# Mutants of a minibinder against DsbA

The binder covered a largely helical surface of the thiol:disulfide interchange protein DsbA from Sutterellaceae, where aromatic and aliphatic side chains lay among basic residues and beside a short loop. All structures were computed, and every change in binding was a model's estimate rather than a measurement.

Target sequence: MQRRTLFSAAFAAAASFSLPALADNFKEGTDYVRLSKPIASRKNNVIKVFSYDCPFCYRYDIGVDPKAIPMIEKMGMTFEPRHLETKGKYGRTASEFFAMCILRDQKAGRSLEAKDSLFKKAKDAVYHAYHRKGERWTKGEAAFIETLTGSTGISADEFAKERKTAAVQNLVNSWKSVYDVAKIQGIPAYVVNGKWLIMTKSIQSIDGFVALIQKLSKM

Starting binder, 63 residues: MALSPGQLDFMRAMLEAMDLNDDNNPEHRQFLSDQFGIDPDSPEWEEFLEDFRAVRAEVLAAR

A model of the two together, with the target as the first chain:
Amino acid sequence: MQRRTLFSAAFAAAASFSLPALADNFKEGTDYVRLSKPIASRKNNVIKVFSYDCPFCYRYDIGVDPKAIPMIEKMGMTFEPRHLETKGKYGRTASEFFAMCILRDQKAGRSLEAKDSLFKKAKDAVYHAYHRKGERWTKGEAAFIETLTGSTGISADEFAKERKTAAVQNLVNSWKSVYDVAKIQGIPAYVVNGKWLIMTKSIQSIDGFVALIQKLSKM
Amino acid sequence: MALSPGQLDFMRAMLEAMDLNDDNNPEHRQFLSDQFGIDPDSPEWEEFLEDFRAVRAEVLAAR
């Protein structure tokens, strides 16, 4: 069958399901919470707090984000990953490389979910090495950097220079604002408009997750 | 009870994105059961396992 041949998109009833109707059952305290200390965010924005060594972050990155993020972008929202440098032996190095990639992607007008995103390539490579291959880079930081440079084509010398720039350092340092958010429930953490933390257990379907994001964006 | 249509779509999205050559990895099943709040000692466990097997088989067949 039938499920494949019915064109998942041809569920006219599913096409008639509105995202606001899916969001009617979400409750503050259970499914989302207001941050007591809001973090800086642009309007209509979803921040994802993650680390390269986080298994749940990896699972969401491969199974949730590629479907949900394009949907929220179609709604006019932006997606903003922020890496926790305090997790993983090479957390600061990862943050600096990711920030460089994000800044280059932004300058090029690339979505961070695009196939040619430097951030996506770097993140996918570190995720694959750490979570699939069991890589721990015991020879040191240079080995960690090689995973990142190999995936993006950005040389170690380019990174060594660019990581020292004010642009990269300022972006990485701005990510410190999420340290307290990560302590509430752990990571991955999704924060809408810097104000609403989505409780991870509320994420029961892609459409439900997007519906909750949309609801929170209007609050 | 049985997983909702949305939960089945979530499971499909997760399994489609994973390297199915690691499909014997219990972490995939454990992640999904934990996310959906399905206790291995509960009566819902056998229905979850049937759903997991069926969706996995569908994803493999579509490759």

## Mutant 1

Binder alanine 13, which rested against target Lys67, was changed to serine. This was predicted to stabilize the complex and became the running best. Serine kept that contact and hydrogen-bonded to target Lys67 and the Gly63 backbone, so a small hydroxyl probably suited these polar neighbors.

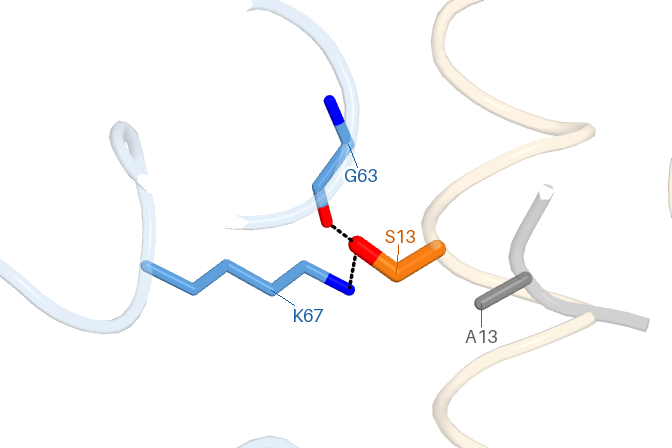
Alanine 13 to serine near target Gly63 and Lys67, with the old side chain gray, the new one orange and target residues blue. Each close-up shows one of several predicted models, with close polar atoms joined by dashes; only those that persist from model to model count as bonds in the text.

## Mutant 2

Two binder replacements came together: methionine 14 to phenylalanine and methionine 18 to glutamate. Met14 had lain against target Arg59 and Gly63, while Met18 only grazed Arg59 and Ile62. The pair was predicted to stabilize the complex and was carried forward. Phe14 met target Arg59 and Ile62; Glu18 contacted Tyr58 and Ile62 and formed a salt bridge with Arg132. Charge pairing plausibly helped, though neither replacement was tested alone.

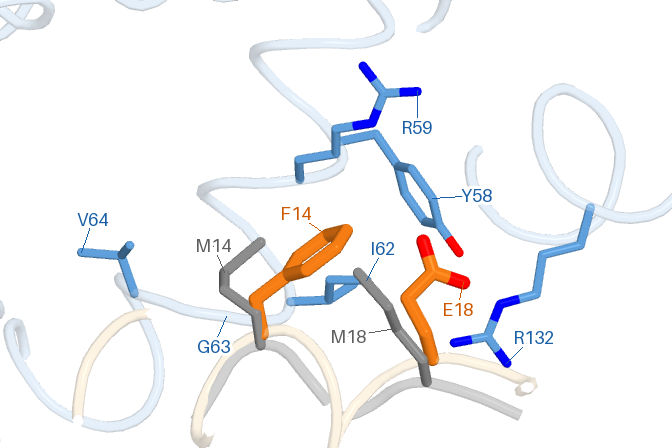
Methionine 14 to phenylalanine and methionine 18 to glutamate, with target Tyr58, Arg59, Ile62 and Arg132.

## Mutant 3

This mutant changed binder phenylalanine 10 to tryptophan and glutamine 35 to serine. Phe10 had touched target Val64 and Ser205; Gln35 had hydrogen-bonded to Tyr60 and the Thr200 and Ile203 backbones. A large destabilization was predicted, and the running best stood. Trp10 touched more of the target, but Ser35 hardly reached it, probably being too short for glutamine's hydrogen bonds.

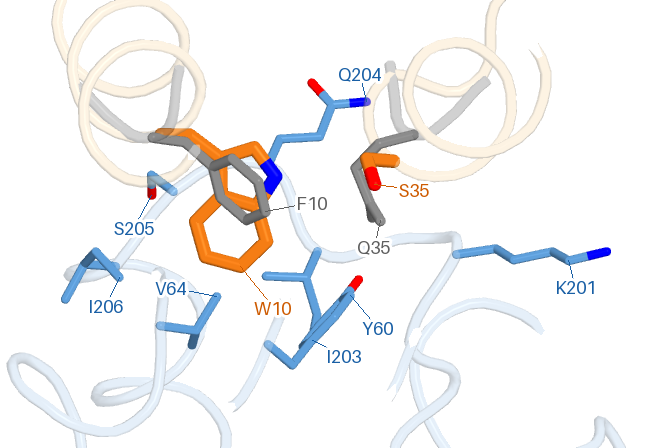
Phenylalanine 10 to tryptophan and glutamine 35 to serine, with target Tyr60, Val64 and Ile203 to Ile206.

## Mutant 4

Binder glycine 6, at the fringe of target Gln204 and Ser205, went to lysine, and glutamate 18, paired with target Arg132, to leucine. The mutant was predicted to destabilize the complex and was dropped. Lys6 leaned on target Ser205, and Leu18 kept only Ile62. Losing glutamate's charge may have mattered, although binder Asp23 now paired with Arg132.

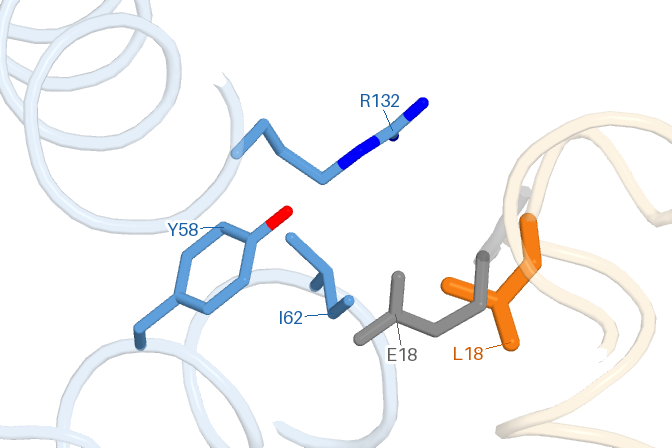
Glutamate 18 to leucine, with target Tyr58, Ile62 and Arg132.

## Mutant 5

Binder glutamate 18 was changed to asparagine and glutamine 35 to arginine, altering the partners of target Arg132 and Tyr60. Predicted stability fell sharply, so neither was kept. Asn18 had no lasting target contact. Arg35 still bonded to target Tyr60 and Ile203 but lost the links to Thr200 and Gln204. Either site could have been responsible.

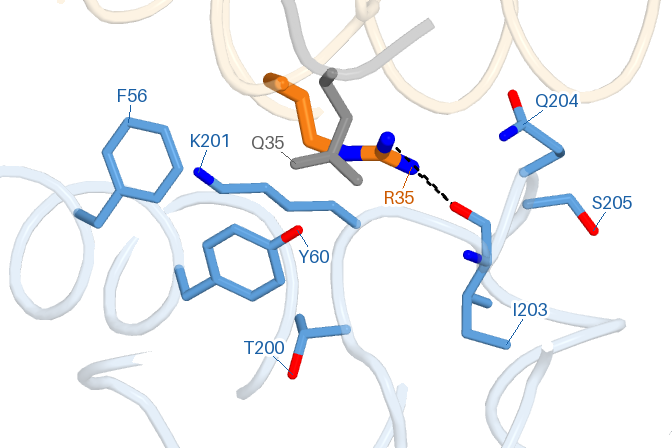
Glutamine 35 to arginine, with target Phe56, Tyr60, Thr200, Ile203 and Gln204.

## Mutant 6

Binder phenylalanine 14, against target Arg59 and Ile62, went to tyrosine, along with glutamine 35, the partner of target Tyr60, to arginine. These were predicted to destabilize the complex greatly and were discarded. The binder could not be placed reliably, leaving no contacts to interpret. Arg35 recurring from the previous mutant cast suspicion on it without clearing Tyr14.

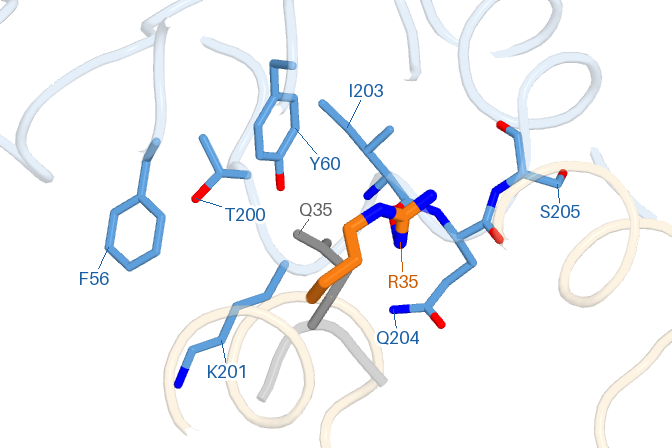
Glutamine 35 to arginine, with target Tyr60 and the Ile203 to Ser205 loop.

## Mutant 7

The binder replacements were phenylalanine 10 to leucine and aspartate 34 to glutamate. Phe10 had contacted target Val64 and Ser205; Asp34 had no stable contact. Predicted to stabilize the complex, this became the running best. The binder shifted: Leu10 settled against target Gln204, Ser205 and Ile206, Glu34 reached Phe56, and binder Gln7 gained a backbone hydrogen bond with Gln204. A smaller residue at 10 and a longer one at 34 may together have improved the fit.

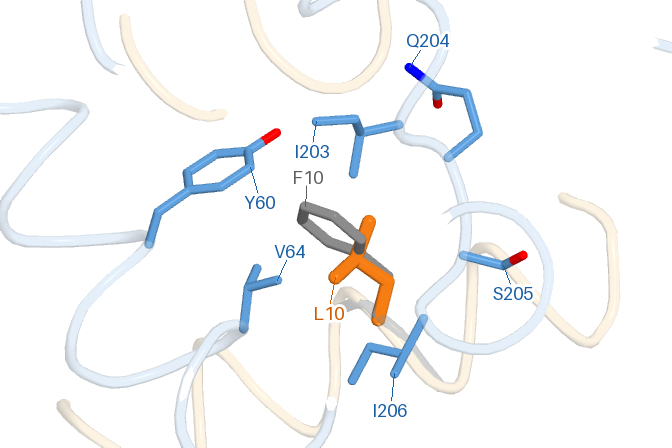
Phenylalanine 10 to leucine, with target Val64, Gln204, Ser205 and Ile206.

## Mutant 8

Binder alanine 17, which sat against target Ile62, was changed to tryptophan. The replacement was predicted to destabilize the complex and was not retained. Trp17 hydrogen-bonded to the target's Ile62 backbone, but binder Glu18 lost contacts with Tyr58 and Arg132, suggesting that the bulky ring disturbed its neighbor.

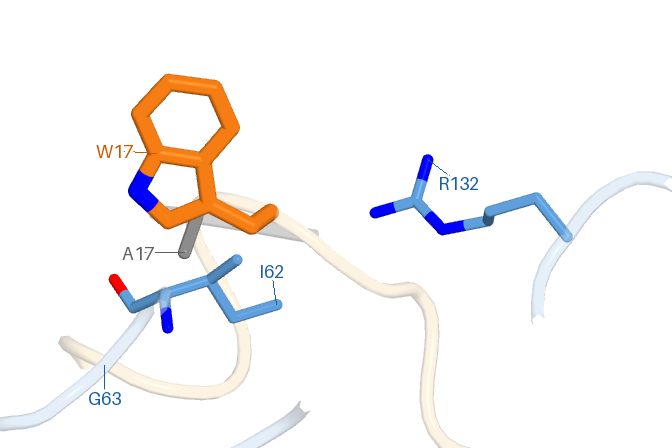
Alanine 17 to tryptophan, with target Ile62, Gly63 and Arg132.

## Mutant 9

Binder serine 13, bonded to target Gly63 and Lys67, went to aspartate, and glutamate 18, now bridging target Arg59 and Arg132, to phenylalanine. Destabilization was predicted, leaving the running best unchanged. Asp13 paired with target Lys67, but binder Glu16 lost its own bridge there, and Phe18 merely lay against Arg59. One new salt bridge apparently did not offset those lost.

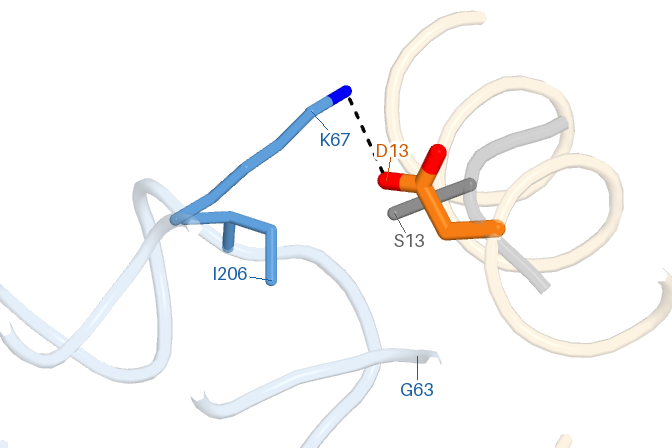
Serine 13 to aspartate, with target Gly63 and Lys67.

## Mutant 10

Binder glutamine 7, which held target Gln204 through hydrogen bonds and packing, was changed to threonine. Predicted stability hardly moved, and glutamine stayed. Thr7 bonded to the target's Gln204 backbone, so a shorter polar residue seemed adequate. Binder Glu18 lost its Arg132 bridge while Glu27 regained one with Arg59.

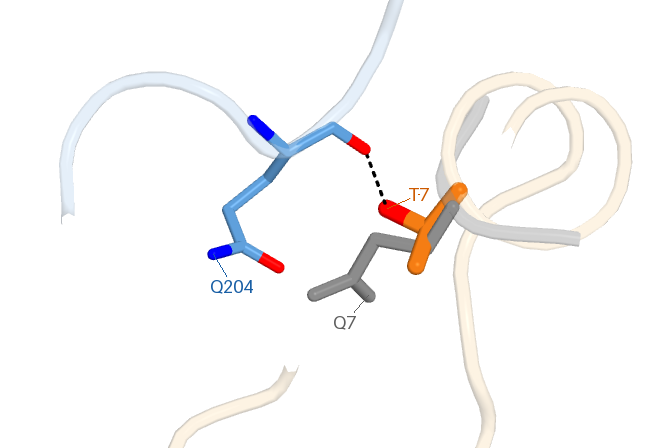
Glutamine 7 to threonine beside target Gln204, with the old binder laid onto the new pose.

## Mutant 11

Binder methionine 1 went to proline and glutamate 44 to glutamine; neither had held the target. The complex was predicted to be about as stable, and the pair was set aside. Both new residues also stayed off the interface.

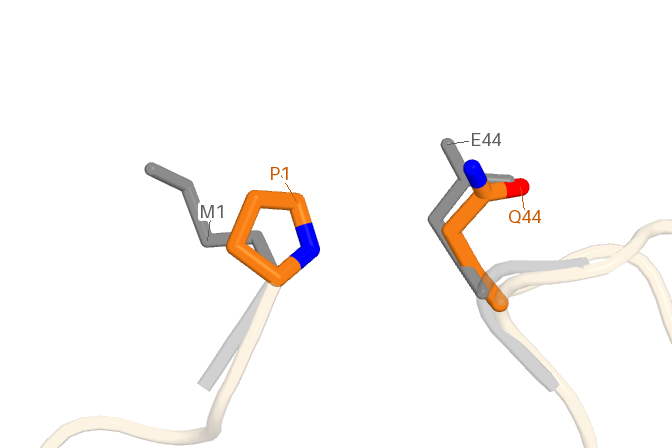
Methionine 1 to proline and glutamate 44 to glutamine, with no target residue close enough to draw.

## Mutant 12

Binder glutamate 58, in the third helix and without steady target contact, was changed to alanine. No real change was predicted, so the running best remained. Alanine made no contact either, consistent with a position outside the interface.

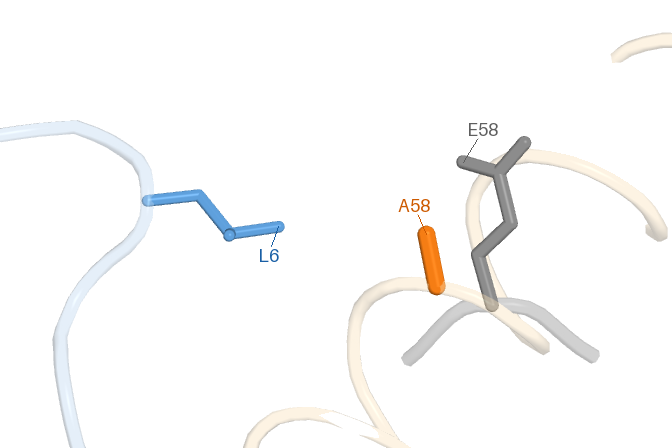
Glutamate 58 to alanine, with target Leu6.

## Mutant 13

This mutant changed binder aspartate 22 to proline and glutamine 30 to glutamate. Neither had a lasting target contact in the running best. Together they were predicted to stabilize the complex and were adopted. Neither new residue engaged the target, although binder Glu27 regained its Arg59 bridge. That bridge had also returned in neutral mutants, so contacts did not explain the gain; proline may have stiffened its loop.

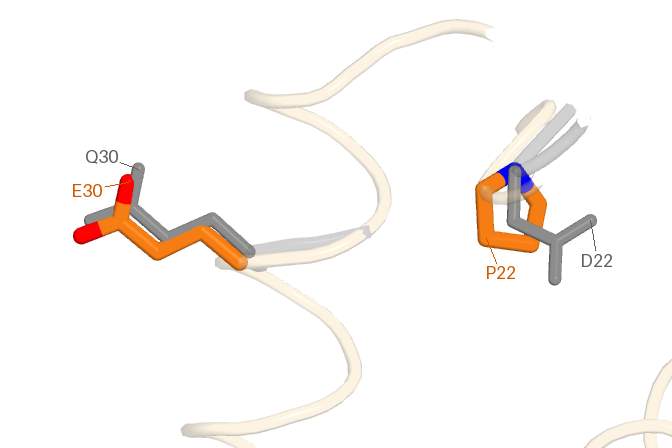
Aspartate 22 to proline and glutamine 30 to glutamate, with the old binder laid onto the new pose and no target residue near enough to draw.

## Mutant 14

Binder glutamate 34, lying against target Phe56, went to isoleucine. The prediction was essentially unchanged, and glutamate was retained. Isoleucine touched the same ring, suggesting that this contact needed no charge.

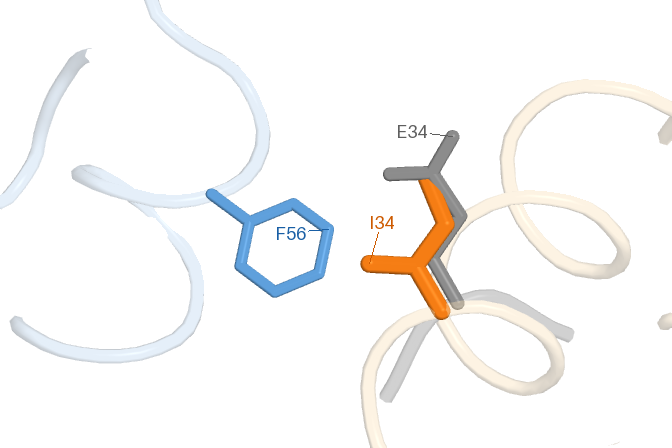
Glutamate 34 to isoleucine, with target Phe56.

## Mutant 15

Binder methionine 11 was changed to leucine and glutamate 47 to alanine, both at positions without steady target contact. The pair was predicted to leave stability much the same and was not carried forward. Neither new side chain engaged the target.

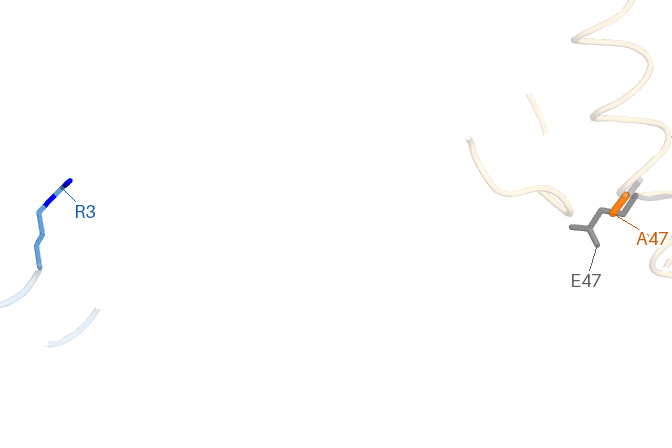
Glutamate 47 to alanine, with target Arg3.

## Mutant 16

Binder glutamine 7, bonded to target Gln204, went to leucine, and alanine 17, against target Ile62, to leucine. A large destabilization was predicted, and the running best held. Leu7 barely reached target Gln204. Leu17 kept alanine's contacts, but binder Glu18 lost Arg132. Both lost hydrogen bonding at 7 and extra bulk at 17 were plausible causes.

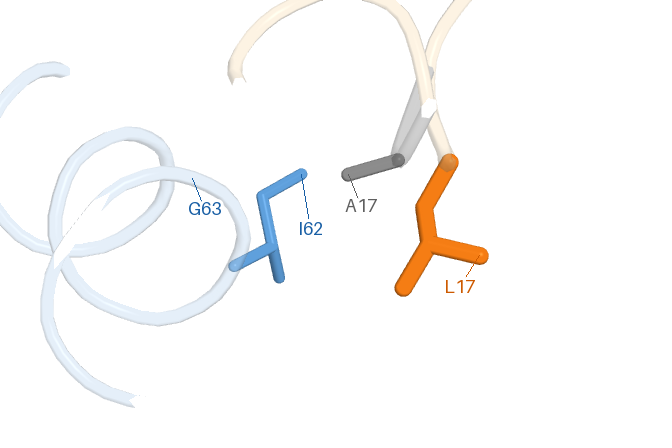
Alanine 17 to leucine, with target Ile62 and Gly63.

## Mutant 17

Binder leucine 10, against target Gln204 to Ile206, went to isoleucine, and alanine 54, off the interface, to methionine. With little change predicted, neither was adopted. Ile10 kept leucine's partners and added target Val64, while Met54 made no contact. Either aliphatic isomer appeared to fit at 10.

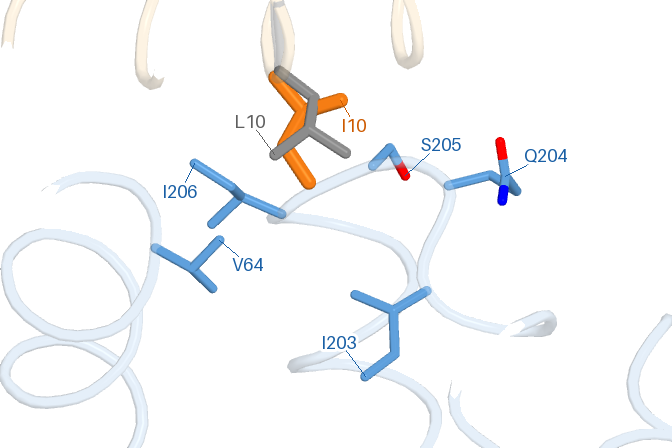
Leucine 10 to isoleucine, with target Val64, Gln204, Ser205 and Ile206.

## Mutant 18

Binder alanine 2, without steady target contact, was changed to isoleucine, and phenylalanine 36, just brushing target Gln204, to tyrosine. These were predicted neither to stabilize nor to destabilize the complex appreciably and were left out. Both new residues stayed as peripheral as the old.

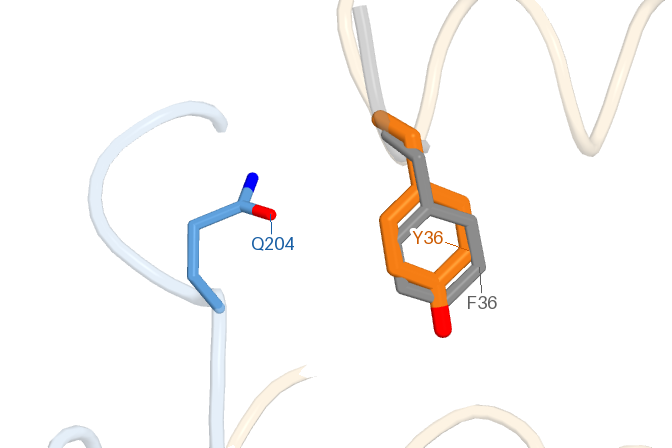
Phenylalanine 36 to tyrosine, with target Gln204.

## The final design and what the target favors

Mutant 13 was the best overall, carrying Leu10, Ser13, Phe14, Glu18, Pro22, Glu30 and Glu34. It was predicted to form a far more stable complex than the starting binder, with a confidently modelled interface.

Final binder: MALSPGQLDLMRSFLEAEDLNPDNNPEHREFLSEQFGIDPDSPEWEEFLEDFRAVRAEVLAAR

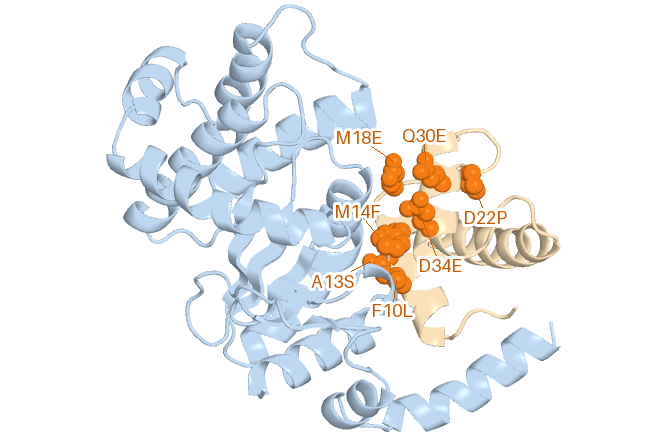
The final complex, with the target pale blue, the binder pale orange and side chains that differ from the start as orange spheres.

The predictions favored a nonpolar core with polar edges. Binder Phe14 and Phe31 covered the target helix spanning Phe56 to Val64, though Phe31 was never varied. Leucine or isoleucine at binder position 10 fitted against target Gln204 to Ile206. Around this core, the favored binder residues were serine at 13 for target Gly63 and Lys67, glutamine or threonine at 7 for Gln204, and glutamine at 35 for Tyr60 and the neighboring loop backbone. Binder glutamates at 16, 18 and 27 complemented target Lys67, Arg132 and Arg59.

The predictions argued against enlarging binder Ala17, putting leucine at 7, removing the charge at 18 or replacing Gln35. Of these warnings, only the one against tryptophan at 17 rested on a single replacement; the others were inferred from paired changes.